# Editing a minibinder against a Leptospira helix-turn-helix protein

Target, a Leptospira DNA-binding helix-turn-helix protein (possibly one domain): MTDEAKRLQKFMKQLGLTQVQIANETGYSQASISRYINGRDMDMQFLLKLKERYNANPIWFPTGEGSMFLSSSEELDKQTDEIRFLIRGLKEREGMLQFVQRIVKTTDSEWKKVQEMVRLLLGQDD

Starting minibinder: MSKRQRKLERAFRRFERAIDLYESFLRFGPAGAVDDNGNEYTQTDLVDMIRFALHKFKKALAA

This is the structural model for those sequences.
């Protein structure tokens, strides 16, 4: 059983929810809920429905990070600022997006060489 | 192209699209970011969509 499926089952147990109740509240079929419980990767739209209906934290299910339920508005603002900063970094440095696109296409051996070169030039950072 | 490589490229494209949708929201307001039914995403929904796509991209990169 995947960690994502375990967290969905934990969520259901904590709220006393059945598969039928979730299907009715989210508009997803009971068959879809059964597949998620059995380890199918949960799609983002389903997670947004859990957020809307149960105040669930959609990122917690795939990652285990944060809490089962939505964070405070202060924490949500911080997450928003972090994403805006990330987007700025990707878009404003000349050549950055093209570099990432090129890195995505490297073979495993090429990727290891790139990682080593970065380590030698900039120091270990990950 | 390997199966791993195709997964990585797909995850990156999903990440790019999530960013583009959020940028459309920032430029045009809520009407710039709607679901398949025409319902407007909230800003925190769009941020969560980017965080989800980033997670999938990081996972594909680490595989």
């Amino acid at each position: 059983m995947t960690d994502e499926a375990k967290r969905l089952q934990k969520f259901m147990k904590q709220l006393g929810l059945t598969q039928v109740q979730i299907a009715n509240e989210t508009g997803y079929s009971q068959a879809s809920i059964s597949r998620y419980i059995n380890g199918r990767d949960m799609d983002m739209q389903f997670l947004l429905k859990l957020k809307e209906r149960y105040n669930a934290n959609p990122i917690w299910f795939p990652t285990g990070e944060g809490s089962m339920f939505l964070s405070s508005s202060e924490e949500l603002d911080k997450q928003t600022d972090e994403i805006r900063f990330l987007i700025r970094g990707l878009k404003e440095r000349e050549g950055m997006l093209q570099f990432v696109q090129r890195i995505v296409k490297t073979t495993d051996s090429e990727w290891k060489k790139v990682q080593e070169m970065v380590r030698l030039l900039l120091g270990q950072d990950d | 192209m390997s199966k791993r490589q195709r997964k990585l490229e797909r995850a990156f494209r999903r990440f790019e699209r999530a960013i583009d949708l959020y940028e459309s929201f920032l430029r045009f307001g809520p009407a710039g970011a709607v679901d398949d039914n025409g319902n407007e995403y909230t800003q925190t929904d769009l941020v969560d969509m980017i965080r989800f796509a980033l997670h999938k991209f990081k996972k594909a990169l680490a595989a």

The site is mostly helical. Binder helix 1 lies along target I87, L90, V100 and V104, while helix 2 covers target M44, L48, I59 and I83. Charged target residues, including K51, R84 and K91, accompany these nonpolar surfaces.

All structures and outcomes here are computer predictions, not measurements. Each mutant is built from and compared with the working design, the best so far.

## D45A+I50V+L54N+K56V

Q: Binder D45 and K56 form salt bridges with target K51 and D41; I50 touches target I83, and L54 grazes target L86. What do these edits do?

A: Predicted affinity falls sharply, and no reliable pose emerges. Losing salt bridges and nonpolar bulk together may be responsible.

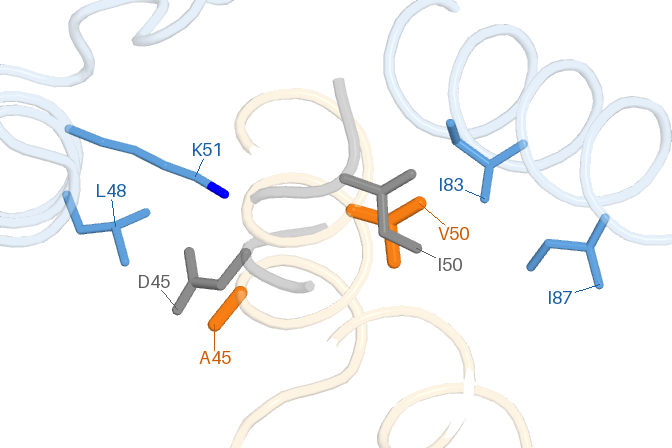
D45A and I50V near target L48, K51 and I83, with old side chains gray, new ones orange and target residues blue. Each close-up shows one of several predicted models, with close polar atoms joined by dashes; only those that persist from model to model count as bonds in the text.

## Y22D+Q43H

Q: Binder Y22 rests against target R84 and I87, and Q43 against target T80. How does this pair fare?

A: It scores far below the working design and cannot be placed confidently. Aspartate could attract arginine, but probably cannot replace the ring's packing.

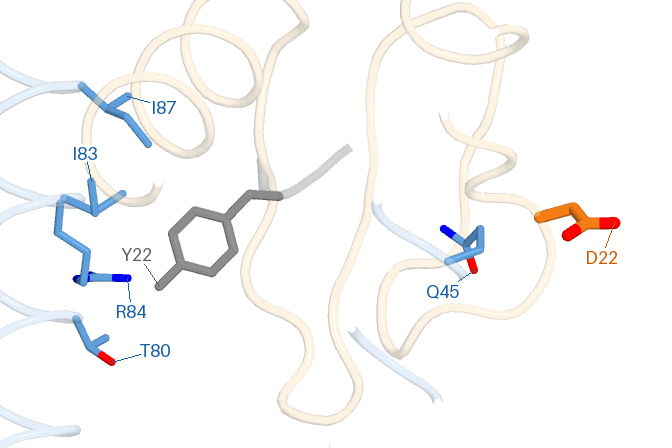
Y22D, laid onto the earlier pose, near target R84 and I87.

## V47N+F52V

Q: Binder V47 contacts target T80 and I83; F52 contacts target M44, L47 and P62. What follows from a polar residue at 47 and a smaller one at 52?

A: The edits are predicted to destabilize the complex greatly, leaving its geometry uncertain. Both plausibly strip cover from hydrophobic target surface.

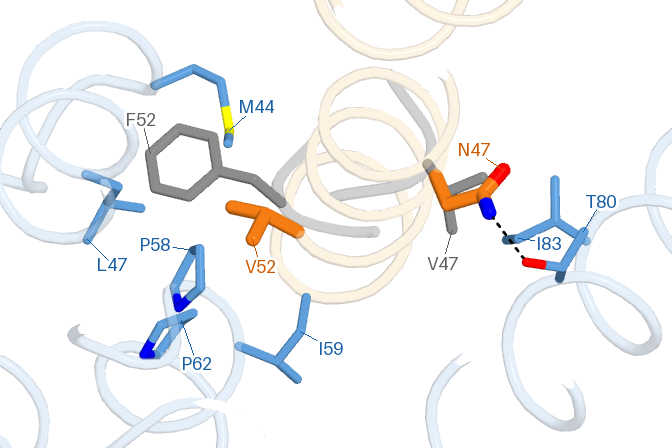
F52V and V47N near target M44, L47, T80 and I83.

## E9M+F15T+E16K+R51Y

Q: Binder E9, F15 and E16 meet target V104, L90 and Q101 respectively, while R51 spans target I59, Q79 and I83. Which way does predicted affinity move?

A: It falls steeply. Without a dependable pose, the cause cannot be traced.

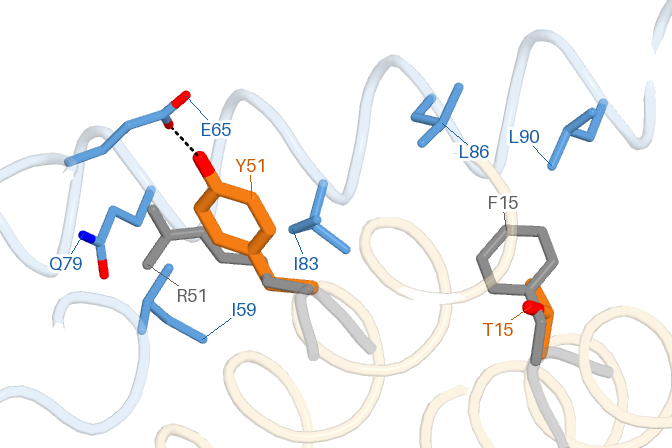
R51Y and F15T near target I59, Q79, I83 and L90.

## L8A+Q43E

Q: Binder L8 leans on target V104, and Q43 on target T80. What do alanine and glutamate bring?

A: Predicted affinity rises greatly, and both edits are carried forward. Binder E43 keeps the contact with target T80 and adds a salt bridge to target R84, while A8 only grazes target V104. The charge pair is a plausible reason, though neither edit is tested alone.

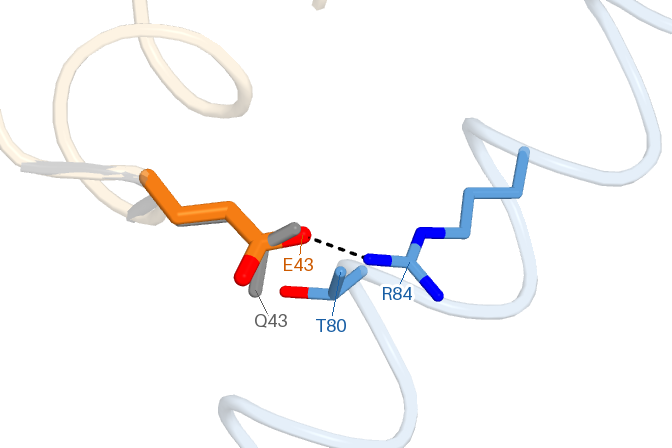
Q43E beside target T80 and R84.

## Q5N+Y22D+D48Y+L54V

Q: Binder Q5 hydrogen-bonds to the backbone of target K105 and T106, and Y22 to target R84. Binder D48 pairs with target K51, and L54 skims target L86. What happens on replacing them?

A: The modelled interface deteriorates severely, with no trustworthy arrangement. Disrupted polar links may contribute, and Y22D again appears in a large loss.

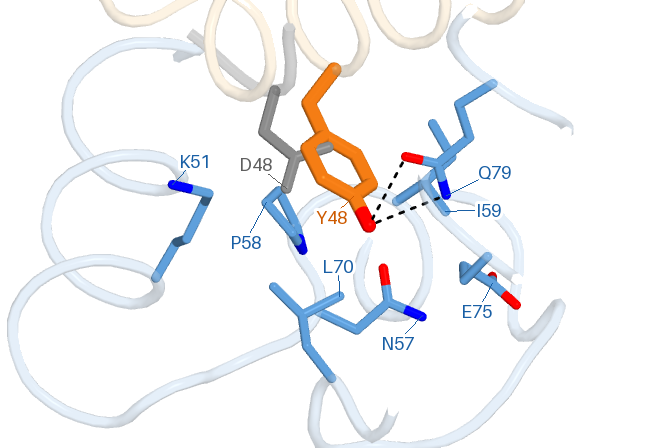
D48Y near target K51, P58 and I59.

## E9W+E16N+I19Y+L26P

Q: Binder E9, E16 and I19 contact target K105, Q101 and I87 respectively; L26 just reaches target R84. Where does this mutant score?

A: Far below the working design, with its placement unresolved. Proline may distort helix 1, and the new rings may crowd the interface.

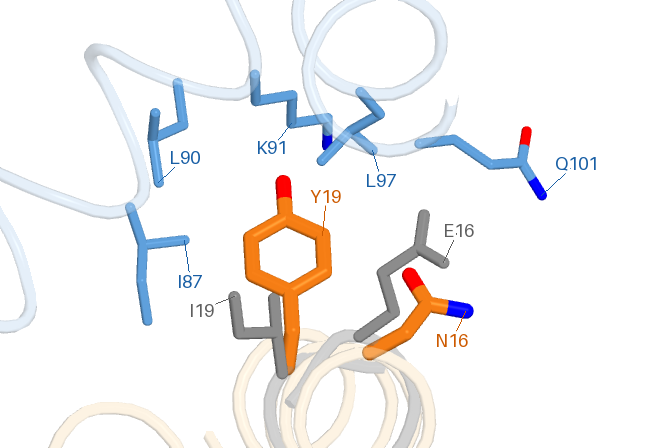
I19Y and E16N near target I87, L90 and Q101.

## I50V+R51Q

Q: Binder I50 and R51 both touch target I83; R51 also contacts target I59 and hydrogen-bonds to target Q79. What does shortening both do?

A: It is expected to reduce affinity. Binder V50 still touches target I83, and Q51 retains target I59 and I83 but loses Q79. The missing hydrogen bond or valine's smaller bulk could explain this.

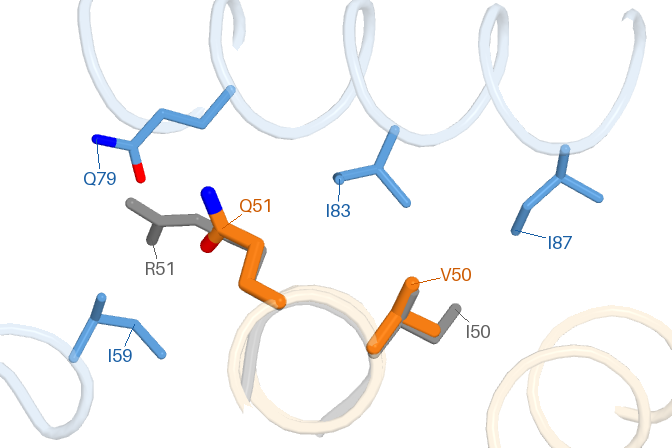
R51Q and I50V beside target I59, Q79 and I83.

## F15L+E16L+D48F+R51Q

Q: Binder F15 touches target L90, E16 and R51 hydrogen-bond to target Q101 and Q79, and D48 pairs with target K51. How does a less charged face fare?

A: The modelled interface improves, and this becomes the working design. Binder F48 nestles among target M44, L47, L48, P58 and I59, and L16 reaches target L97. Binder L15 has no lasting contact, and Q51 loses target Q79. Filling the hydrophobic pocket with a ring probably outweighs the lost polar links, although D48F is not isolated.

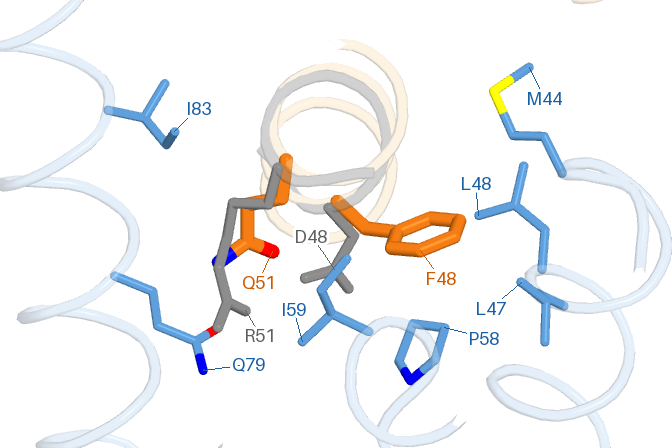
D48F and R51Q among target M44, L47, L48, P58, I59 and I83.

## F12Q+L16Q+Y41E+F48E

Q: Binder F12 spans target L90, L97, V100, Q101 and V104. Binder L16 touches target L97, Y41 hydrogen-bonds to target Q45, and F48 fills the pocket. What is the effect of these polar replacements?

A: They are predicted to destabilize the complex greatly, and no convincing pose remains. Amides and carboxylates likely cost too much to bury against nonpolar surfaces.

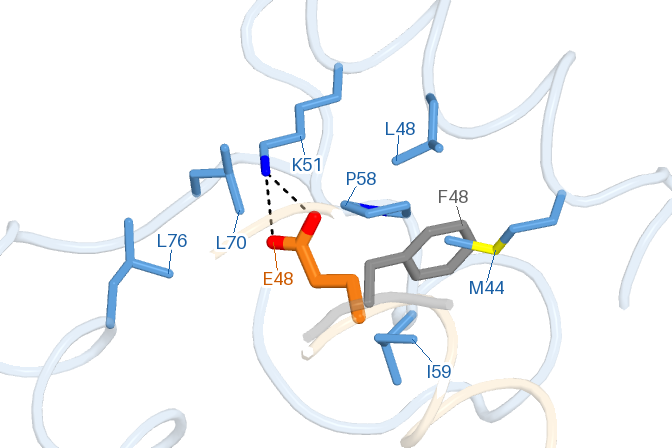
F48E near target M44, L48, K51 and I59.

## Q5M+A8L+L54F+K56A

Q: Binder Q5 bonds to the target backbone, A8 and L54 graze target V104 and L86, and K56 pairs with target D41. What comes of more hydrophobic side chains?

A: Predicted affinity falls. Binder M5 gains target I103, V104 and W111, while L8 and F54 settle against target V104 and L86. However, binder A56 has no partner, and F12, L16 and F57 lose contacts. The new packing apparently cannot repay these losses and the missing backbone bonds.

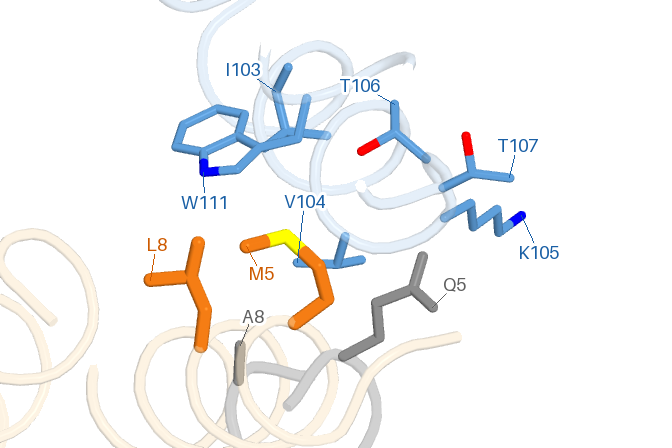
Q5M and A8L near target I103, V104 and W111.

## A8M+F12M+Y41L+D45S

Q: Binder A8 skims target V104 beside F12's broad patch, Y41 bonds to target Q45, and D45 meets target L48 and K51. How does the interface respond?

A: The modelled interface deteriorates markedly. Binder M8 touches target V104, but M12 reaches only target V100 and V104. Binder L41 disengages, and S45 offers target K51 a hydrogen bond instead of a salt bridge. Losing the ring's breadth and the charge pair may both matter.

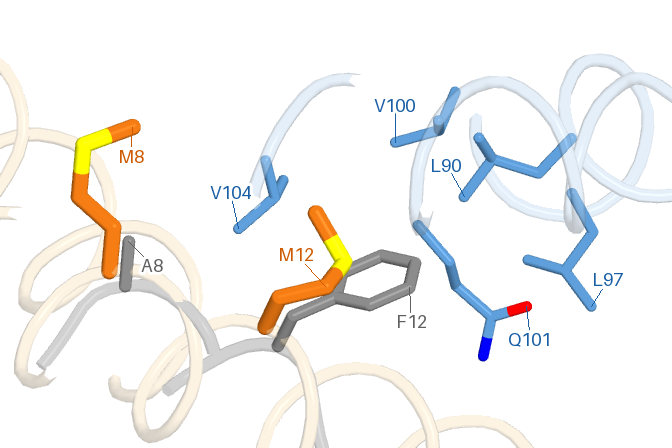
F12M and A8M near target L90, L97, V100 and V104.

## F48V+H55I

Q: Binder F48 occupies the pocket, and H55 lies against target P62 and T63. What do branched aliphatic residues do here?

A: They are expected to reduce affinity greatly. Binder V48 touches target L48, K51 and P58 but misses M44, L47 and I59; binder I55 contacts target I59 and T63. Valine seems too short for the pocket, though H55I may share responsibility.

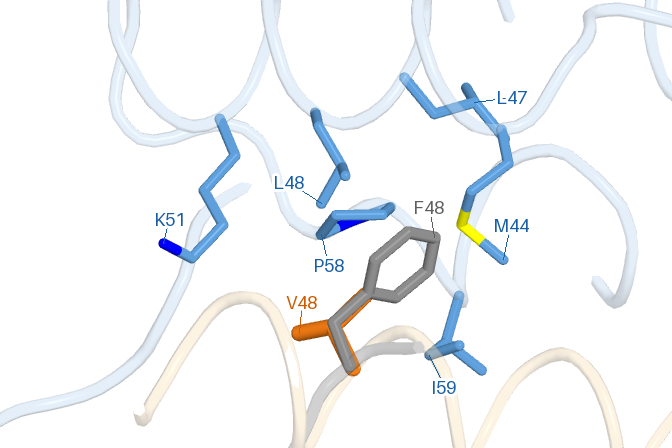
F48V near target M44, L47, L48, K51 and P58.

## E43P+L54F

Q: Binder E43 forms a salt bridge with target R84, and L54 brushes target L86. What changes?

A: Predicted affinity holds about level, and the working design stays. Binder P43 loses the bridge while F54 rests on target L86. These effects may cancel, or both may be small.

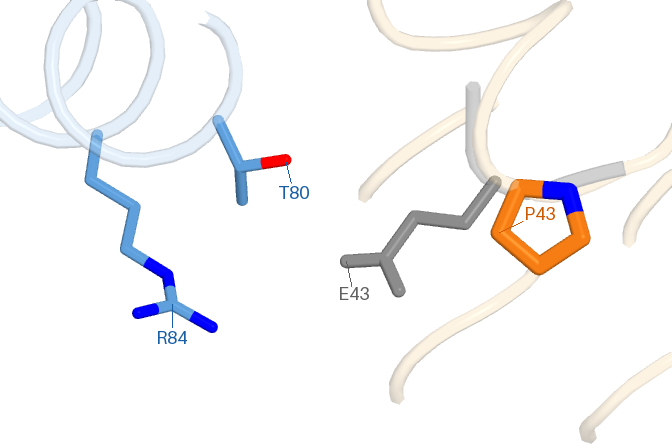
E43P beside target T80 and R84.

## A8W+I19W+D20E+D45I

Q: Binder A8 grazes target V104, I19 contacts target I87, and D20 and D45 pair with target K91 and K51. How do larger residues fare?

A: The mutant scores far below the working design. Binder W8 reaches target V104 and W111, and W19 covers target I87, L90 and L97. Both salt bridges vanish, however, and binder F12 and L16 lose target L97. The tryptophans may displace useful packing.

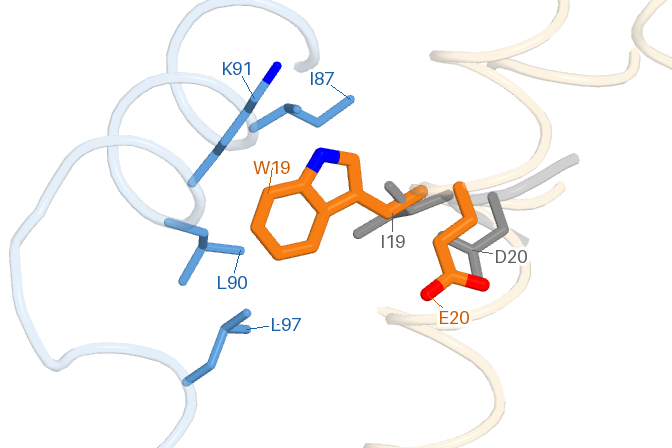
I19W and D20E near target I87, L90, K91 and L97.

## E9D+L26K+D45V+F48H

Q: Binder E9 touches target V104, L26 skims target R84, D45 pairs with target K51, and F48 sits in the pocket. What is the predicted result?

A: A steep fall in predicted affinity. Binder H48 shifts to target K51, P58 and L70, V45 keeps only target L48, and D9 and K26 make little or no contact. The bridge from binder E43 also disappears. Weaker charge pairing and a more polar ring at 48 are likely contributors.

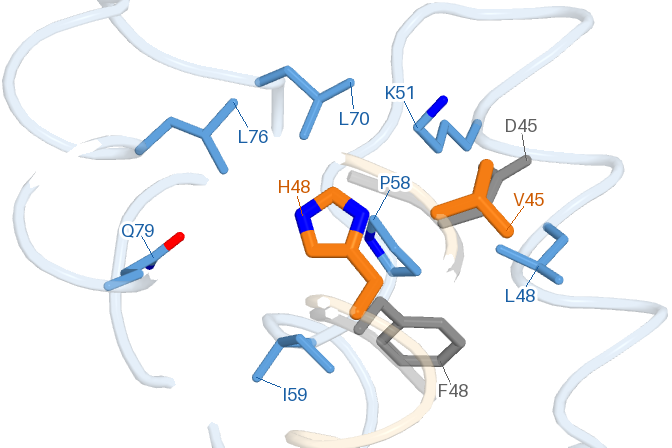
F48H and D45V near target L48, K51, P58 and L70.

## A8L+F48L+I50T+Q51R

Q: Binder A8 brushes target V104, F48 fills the pocket, and I50 and Q51 touch target I83. What does this combination do?

A: It is predicted to destabilize the complex. Binder R51 regains the hydrogen bond to target Q79, and L8 and T50 keep similar contacts, but binder L48 touches only target K51 and P58. Leucine probably underfills the pocket, and polar threonine may suit target I83 poorly.

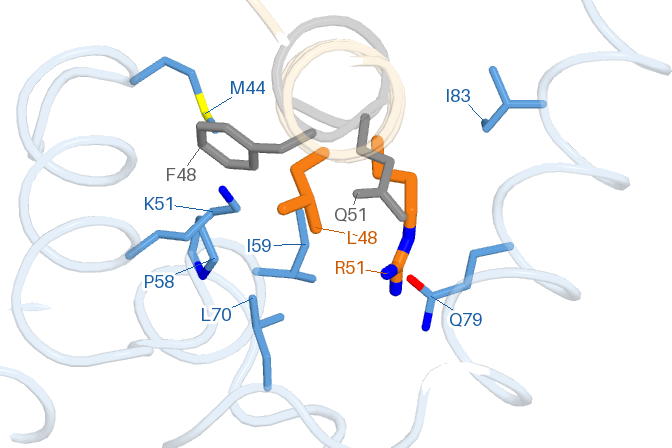
F48L and Q51R near target K51, P58, I59 and Q79.

## What this target wants

The best design carries L8A+F15L+E16L+Q43E+D48F+R51Q, and its predicted affinity is far above the start's.

Final sequence: MSKRQRKAERAFRRLLRAIDLYESFLRFGPAGAVDDNGNEYTETDLVFMIQFALHKFKKALAA

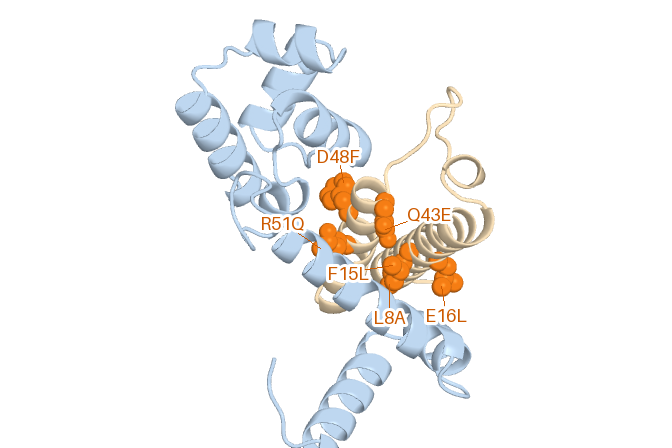
The final complex, with the target pale blue, the binder pale orange and side chains that differ from the start as orange spheres.

The predictions favor a phenylalanine anchor on each binder helix: F12 on the patch around target L97, V100 and V104, and F48 in the pocket of target M44, L47, L48, P58 and I59. Nonpolar binder L16, I19, V47, I50 and F52, with the ring of Y22, extend this packing.

Around that core, they favor acidic binder residues at 20, 43 and 45, facing target K91, R84 and K51, although the bridge at 43 appears replaceable. They also favor keeping binder K56 opposite target D41, and Q5 bonded to the target backbone.

Because edits come in groups, the cautions are inferences: avoid smaller or polar anchors, aspartate at binder 22, and added bulk that sacrifices existing salt bridges, hydrogen bonds or packing.